Nanobody variants against a carrier domain-containing protein

The target was a carrier domain-containing protein from Paenibacillaceae.

Target sequence: MARSEHVEGEVTLTIPQSALLEQLITKKLCEVFNRTVEVGSETDLRDEGLDSLKMIALIVSIEVEFDIQIDDDDLLIDNFSSIKKIAILLSGKYGEQ

Starting nanobody, numbered sequentially along the chain: EVQLVESGGGVVQPGGSLRLSCAASGFTINRHRAYWYRQAAGIERELIASINSESYIDYVDSVKGRFTISRDNSENTMYLQMNSLRAEDTGLYYCAALFRPLGKRGQLYWGQGTLVTVSS

This is the structural model for those sequences.
Amino acid sequence: MARSEHVEGEVTLTIPQSALLEQLITKKLCEVFNRTVEVGSETDLRDEGLDSLKMIALIVSIEVEFDIQIDDDDLLIDNFSSIKKIAILLSGKYGEQ
Amino acid sequence: EVQLVESGGGVVQPGGSLRLSCAASGFTINRHRAYWYRQAAGIERELIASINSESYIDYVDSVKGRFTISRDNSENTMYLQMNSLRAEDTGLYYCAALFRPLGKRGQLYWGQGTLVTVSS
Repeated sequence: MARSEHVEGEVTLTIPQSALLEQLITKKLCEVFNRTVEVGSETDLRDEGLDSLKMIALIVSIEVEFDIQIDDDDLLIDNFSSIKKIAILLSGKYGEQ
Repeated sequence: EVQLVESGGGVVQPGGSLRLSCAASGFTINRHRAYWYRQAAGIERELIASINSESYIDYVDSVKGRFTISRDNSENTMYLQMNSLRAEDTGLYYCAALFRPLGKRGQLYWGQGTLVTVSS
């Protein structure tokens, strides 16, 4: 499988396609929970132990990764209650910027 | 130029209190999301308290009711008041802030840490 190479001078910070983004979100969830989090993309993360502080830790990790700042108005636990919702938020509102 | 410096750590008996300080320079800490983390030996660094630019505050359950985060606008300093300390609170305490300097990538800036030891 051939991948496009980045050319210096055209480096762009981008949020990846949905499938790769969900893998990256899962990795960050494992780091935040300090355990393996192997759940479906629509599984309610609140049932897995996601609370407001863990959500904030995840958000910080995402903001550093993608060099973005998620608006305070988007920082609602419901927006982060599944891997799919997180991916949609990032690829939609923050992926077009 | 951006710096965070923690102070106030020490040795205290169970049930005691300590007040940690996080002095910021190079940016205004009250206008940014700021955090307290702790790290016990052999464990990864854990977020324990946060305060956002609108002063909304969150804590991990294990410290709720015992720890209080606050800020002093005139001193550009964030605080962590720690009461009813327990042996499991022993660890290195770090403050952190997410800040994007002009012309640079946003990143989480860390202090050097201040050690808290709770021993009987």

Every structure and effect reported here came from computational prediction, and none was measured.

The first variant combined Y35F, Y59S and R105S. Binder Y35 had rested on target I56 and V60, Y59 had grazed target L53, and R105 had touched target L13 and D67 while hydrogen bonding to the backbone of V64 and E65. Predicted binding trailed that of the starting design, which was kept. The variant could not be placed reliably, so contacts did not explain the loss.

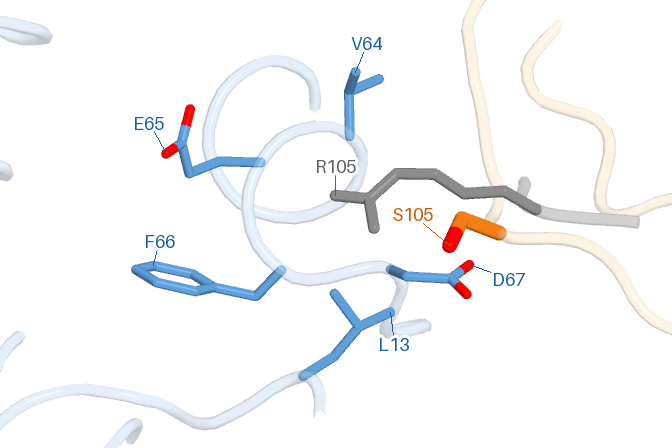
R105S overlaid on the earlier pose near target L13, V64, E65 and D67, with the old side chain gray, the new one orange and target residues blue. Here and below, any dashes link polar atoms that lie close in one sampled model; a bond that most other predictions lack is treated as absent in the text.

S53R changed a CDR2 serine that had hydrogen bonded to target D72. Relative to the running best, it seemed to favor complex formation in the model and was carried forward. The arginine formed a salt bridge with D72, and this charge pairing probably outweighed the packing that binder S50 and D58 lost against target I56.

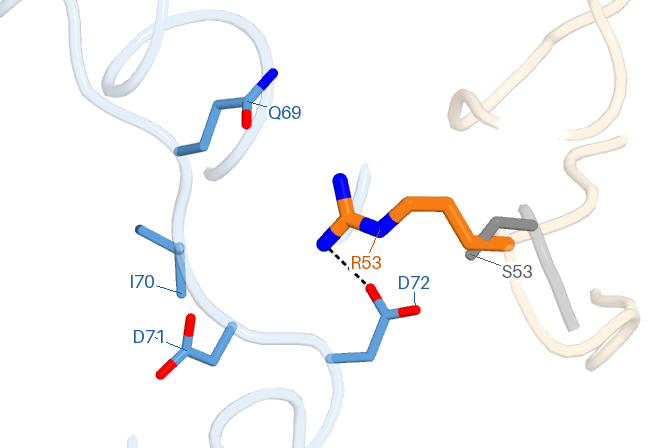
S53R beside target Q69, I70, D71 and D72.

Next came N52L in CDR2 and L98T in CDR3, where the old residues had leaned on target D72 and E63, respectively. With both changes, affinity was predicted to rise, and the pair was retained. Binder L52 now met target I56, while T98 had no lasting contact. Hydrophobic packing by the leucine may have helped, although neither change was tested alone.

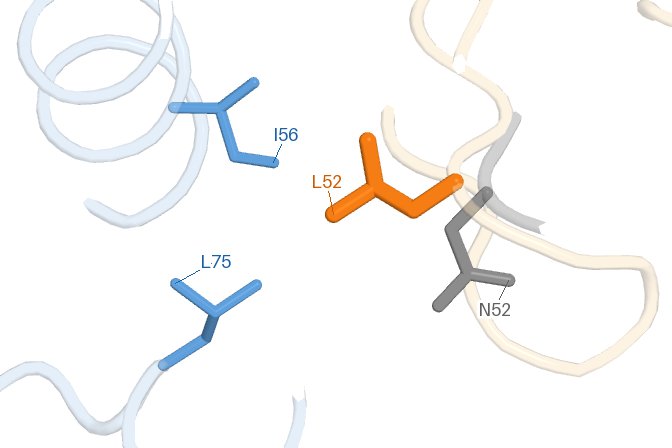
N52L near target I56 and L75, with the old binder overlaid on the new pose.

R33K, Y35F and R100M were tried together. In CDR1, R33 had formed salt bridges with target E63 and D72 and a hydrogen bond to the I70 backbone, and Y35 had covered target I56 and V60. In CDR3, R100 had held target D67 by a salt bridge and a bond to its backbone. Computed binding fell far behind that of the running best, and the set was dropped. No dependable pose emerged, but uncharged methionine could not have kept the salt bridge.

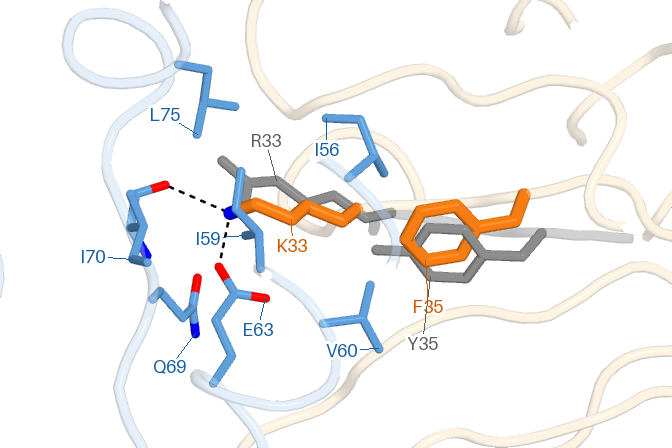
R33K and Y35F near target I56, V60, E63 and I70.

Another variant carried D58S, Y59L and R100Y. Binder D58 had hydrogen bonded to target S52, Y59 had brushed target L53, and R100 had paired with target D67. The set was predicted to strongly disfavor complex formation and was discarded. The pose was too uncertain to read, though losing the charge at binder position 100 was again a possible cause.

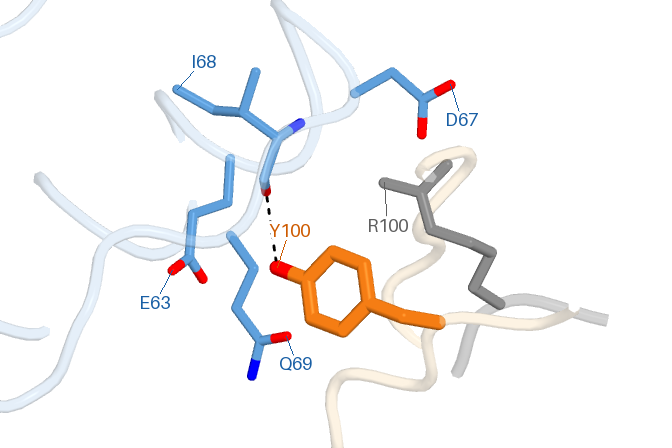
R100Y near target E63, D67, I68 and Q69.

Y56R replaced a CDR2 tyrosine that had only skimmed target L75. With this change, expected affinity rose, giving a new running best. The arginine hydrogen bonded to the L75 backbone, and binder L52 and the backbones of R53 and E54 gained contacts with target D72. A closer fit around this stretch probably offset the hydrogen bonds lost by binder D58 and R100.

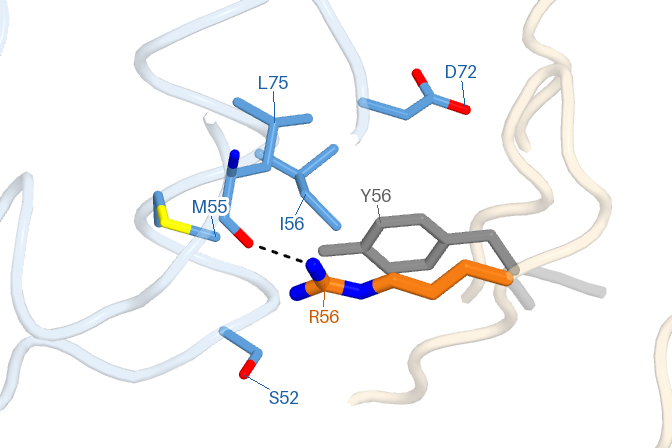
Y56R near target M55, I56, D72 and L75.

Y35V, D58F and R105Y followed. Binder Y35 had lain against target I56 and V60, D58 against target I56, and R105 against target D67, with bonds to the V64 and E65 backbone. Modelled binding trailed that of the running best by a wide margin, and none was kept. The pose shifted: V35 lost steady contact, F58 met target S52 and I56, and Y105 met target V11 and D67. Losing the arginine's hydrogen bonds may have contributed.

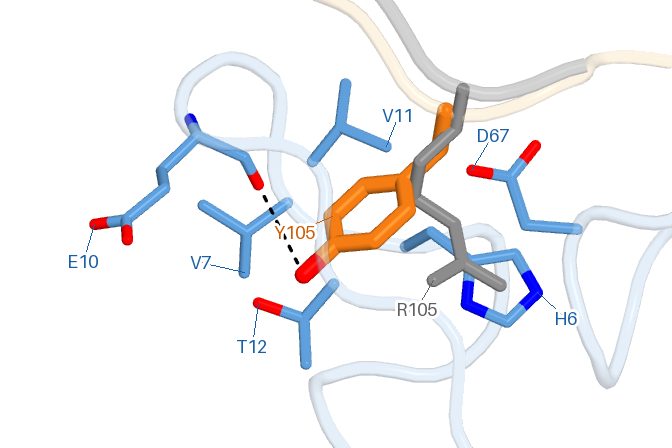
R105Y near target V11 and D67, with the old binder overlaid on the new pose.

I29L and R31S in CDR1 were combined with G106Q in CDR3. Only the glycine had made steady contact, through its backbone to target D67. The changes seemed to favor modelled complex formation, and all three were carried forward. Q106 kept that bond, lay against target E63 and hydrogen bonded to the I68 backbone, while binder L47 gained contact with target I56. L29 and S31 remained unengaged, making the added polar side chain a plausible but unisolated cause.

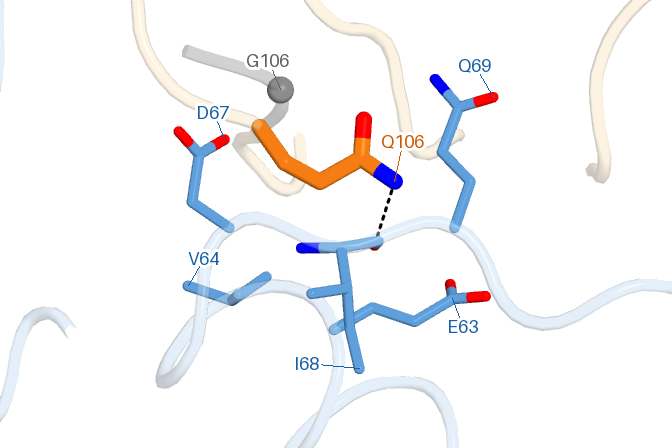
G106Q near target E63, D67 and I68, with the old binder overlaid on the new pose.

R53K was paired with Y59F. By then, binder R53 was bonding to target D72 through its backbone, and Y59 still grazed target L53. Affinity was predicted to hold steady, so the running best stayed. Both contacts persisted, as might be expected of conservative changes that preserved charge and aromatic character.

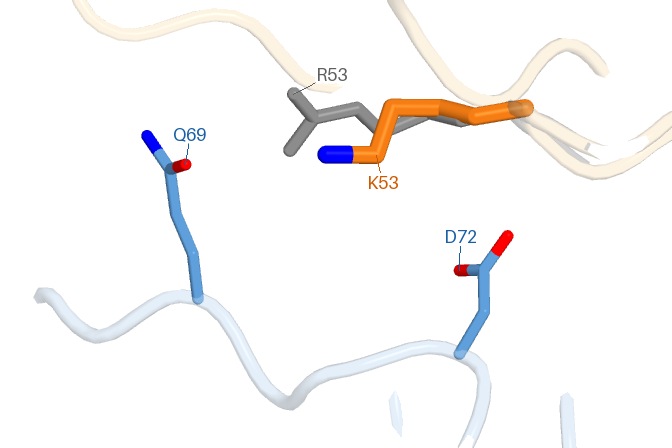
R53K beside target Q69 and D72.

S50T in CDR2 and L108F in CDR3 altered residues that had sat against target I56 and V60, respectively. Predicted binding lagged far behind that of the running best, and the pair was rejected. Both new residues kept the same partners, so the contacts offered little explanation. Extra bulk against the target helix may have fitted poorly.

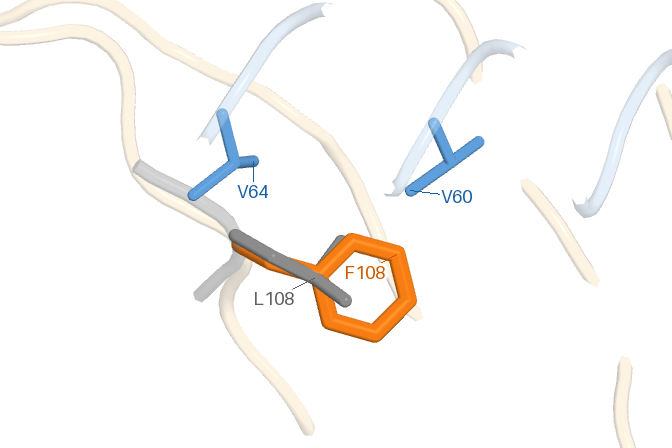
L108F beside target V60 and V64.

N30S changed a CDR1 residue with no persistent target contact. It appeared to leave computed complex formation unaffected and was not adopted. The serine made no steady contact either, consistent with a position outside the interface.

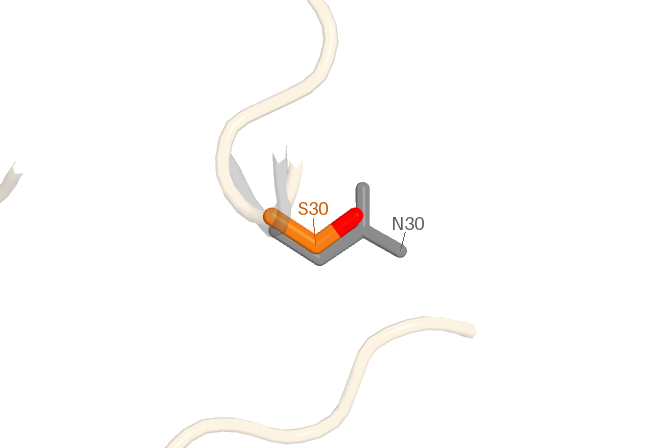
N30S, with no target residue near enough to draw.

Y35N, S50N and L52G came together. Binder Y35 had contacted target I56 and V60, S50 target I56, and L52 target D72. Expected affinity stayed about level, and the running best was unchanged. N50 still met I56, but N35 and G52 only brushed their partners. New contacts may have compensated, including a salt bridge from binder R53 to target D71 and a hydrogen bond from binder E44 to target N34.

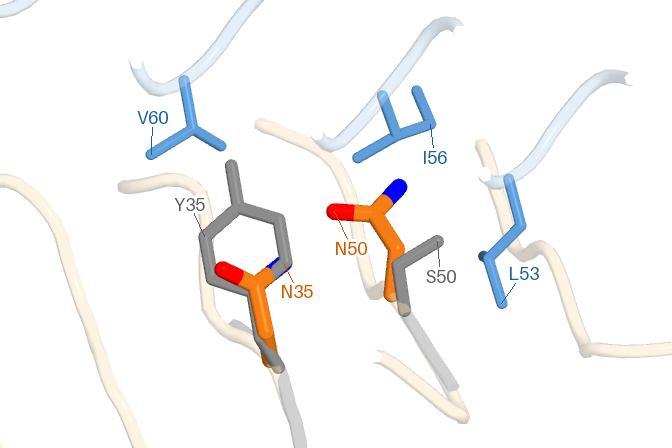
Y35N and S50N near target L53, I56 and V60.

D58H and R100Y replaced the aspartate resting on target I56 and the arginine paired with target D67. Computed binding fell well short of that of the running best, and both were dropped. H58 touched target I56 and hydrogen bonded to S52, whereas Y100 merely lay against target D67. The missing salt bridge was a likely cost, though the histidine could also have mattered.

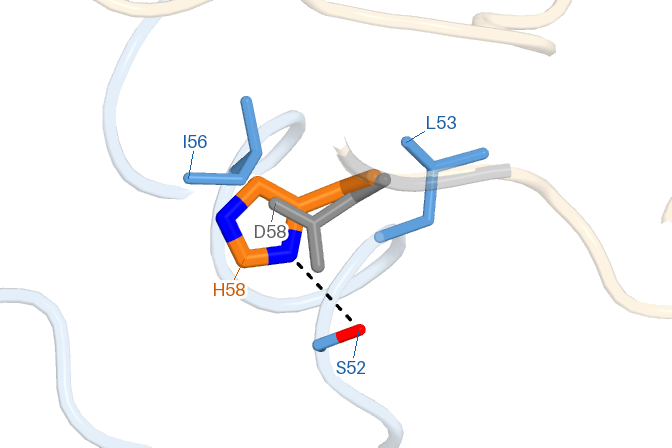
D58H beside target S52, L53 and I56.

The next variant held R33K, Y59P and R100H. Binder R33 had engaged target E63, D72 and the I70 backbone, Y59 had skimmed target L53, and R100 had paired with target D67. In the model, the set strongly disfavored complex formation and was left behind. K33 preserved the arginine's interactions, P59 had no steady contact, and H100 offered D67 only a hydrogen bond. Lost charge pairing, or backbone strain from proline, could have been responsible.

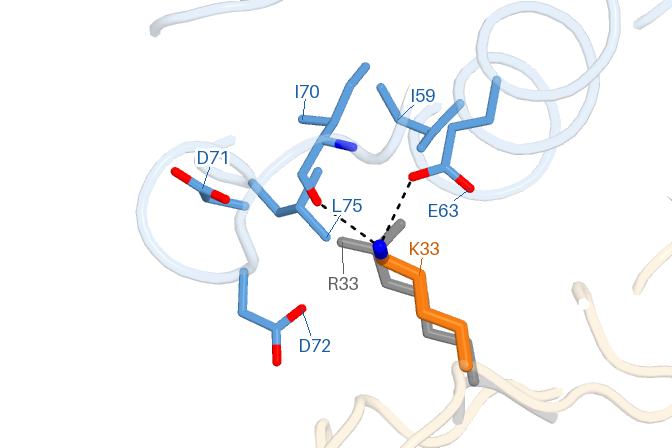
R33K near target E63, I70 and D72.

I57T altered a CDR2 residue without a stable target contact. Predicted affinity remained about the same, and the change was not taken up. The threonine also stayed unengaged, and contacts gained by binder L52 with target L75 and binder D58 with target S52 apparently added little.

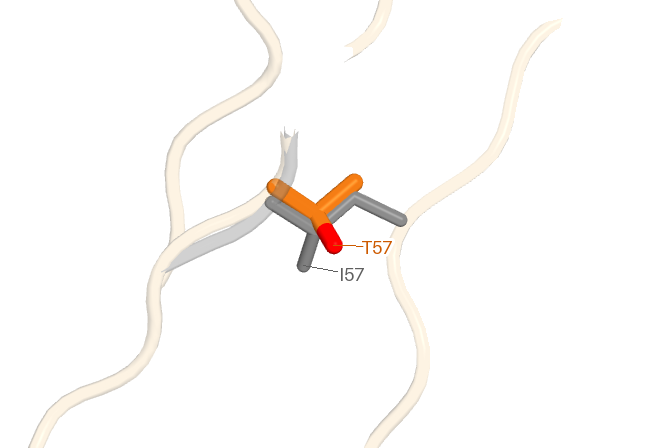
I57T, with no target residue close enough to show.

S50I and R100H changed the serine against target I56 and the arginine bridging to target D67. Modelled binding was far weaker than that of the running best, which stood. I50 reached target L53 as well as I56, but H100 scarcely met target D67 and Q69. Mostly neutral histidine was probably a poor substitute for arginine, although the isoleucine's share was unresolved.

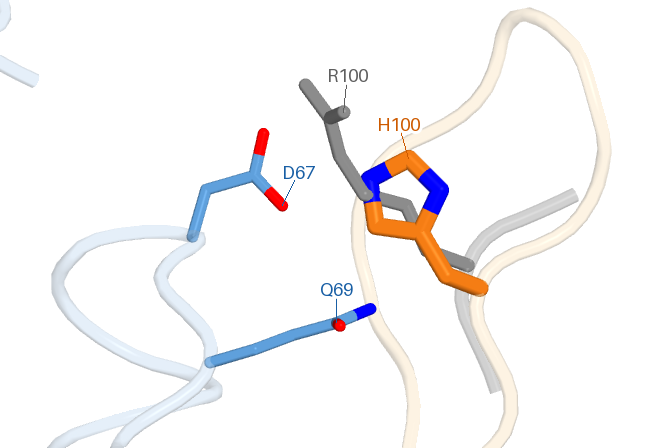
R100H near target D67 and Q69.

K104R and R105E changed neighbors in CDR3. K104 had made no steady contact, while R105 had touched target D67 and bonded to the V64 and E65 backbone. The pair was predicted to disfavor complex formation and was not kept. R104 remained unengaged, and E105 touched D67 without those bonds. Glutamate cannot donate hydrogen bonds to backbone carbonyls, and its charge probably suited this acidic patch poorly.

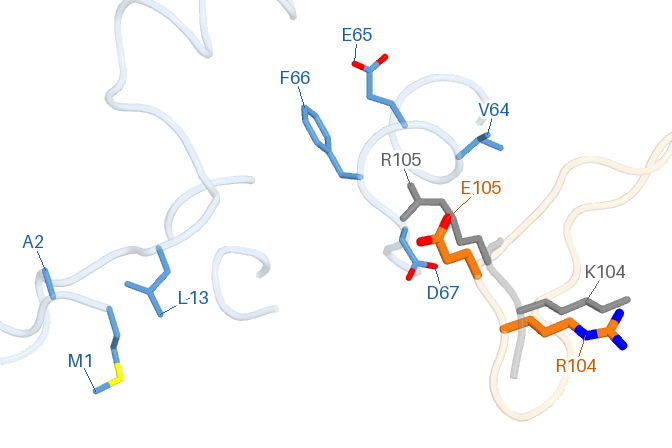
R105E and K104R near target V64, E65 and D67.

The best design overall carried I29L, R31S, N52L, S53R, Y56R, L98T and G106Q. Its predicted binding far surpassed that of the start, and its interface was modelled with confidence.

Final sequence: EVQLVESGGGVVQPGGSLRLSCAASGFTLNSHRAYWYRQAAGIERELIASILRESRIDYVDSVKGRFTISRDNSENTMYLQMNSLRAEDTGLYYCAATFRPLGKRQQLYWGQGTLVTVSS

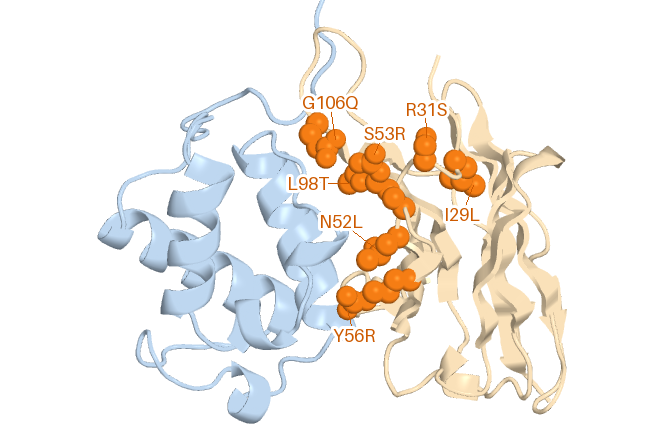
The whole final complex, with the target pale blue, the binder pale orange and side chains that differ from the start as orange spheres.

The predictions favored positive charges and hydrogen bond donors facing the target's acidic stretch from E63 to L75. On the binder, that meant R33 for target E63 and D72, R100 for target D67, and R105 for the backbone of target V64 and E65. Arginines at binder positions 53 and 56 each helped alone, and lysine appeared acceptable at 53. Glutamine at 106 and leucine at 52 belonged to favorable combinations.

The target's hydrophobic helix face, L53, I56, A57 and V60, was covered by binder Y35, L47, S50, D58, V60 and L108. The predictions favored keeping this largely nonpolar cover, although one combination that shrank Y35 was tolerated. They argued against pairing S50T with L108F, and against every variant that replaced binder R33, D58, R100 or R105. None of those replacements was tested alone, but the most repeated warning was against removing the positive charge opposite target D67.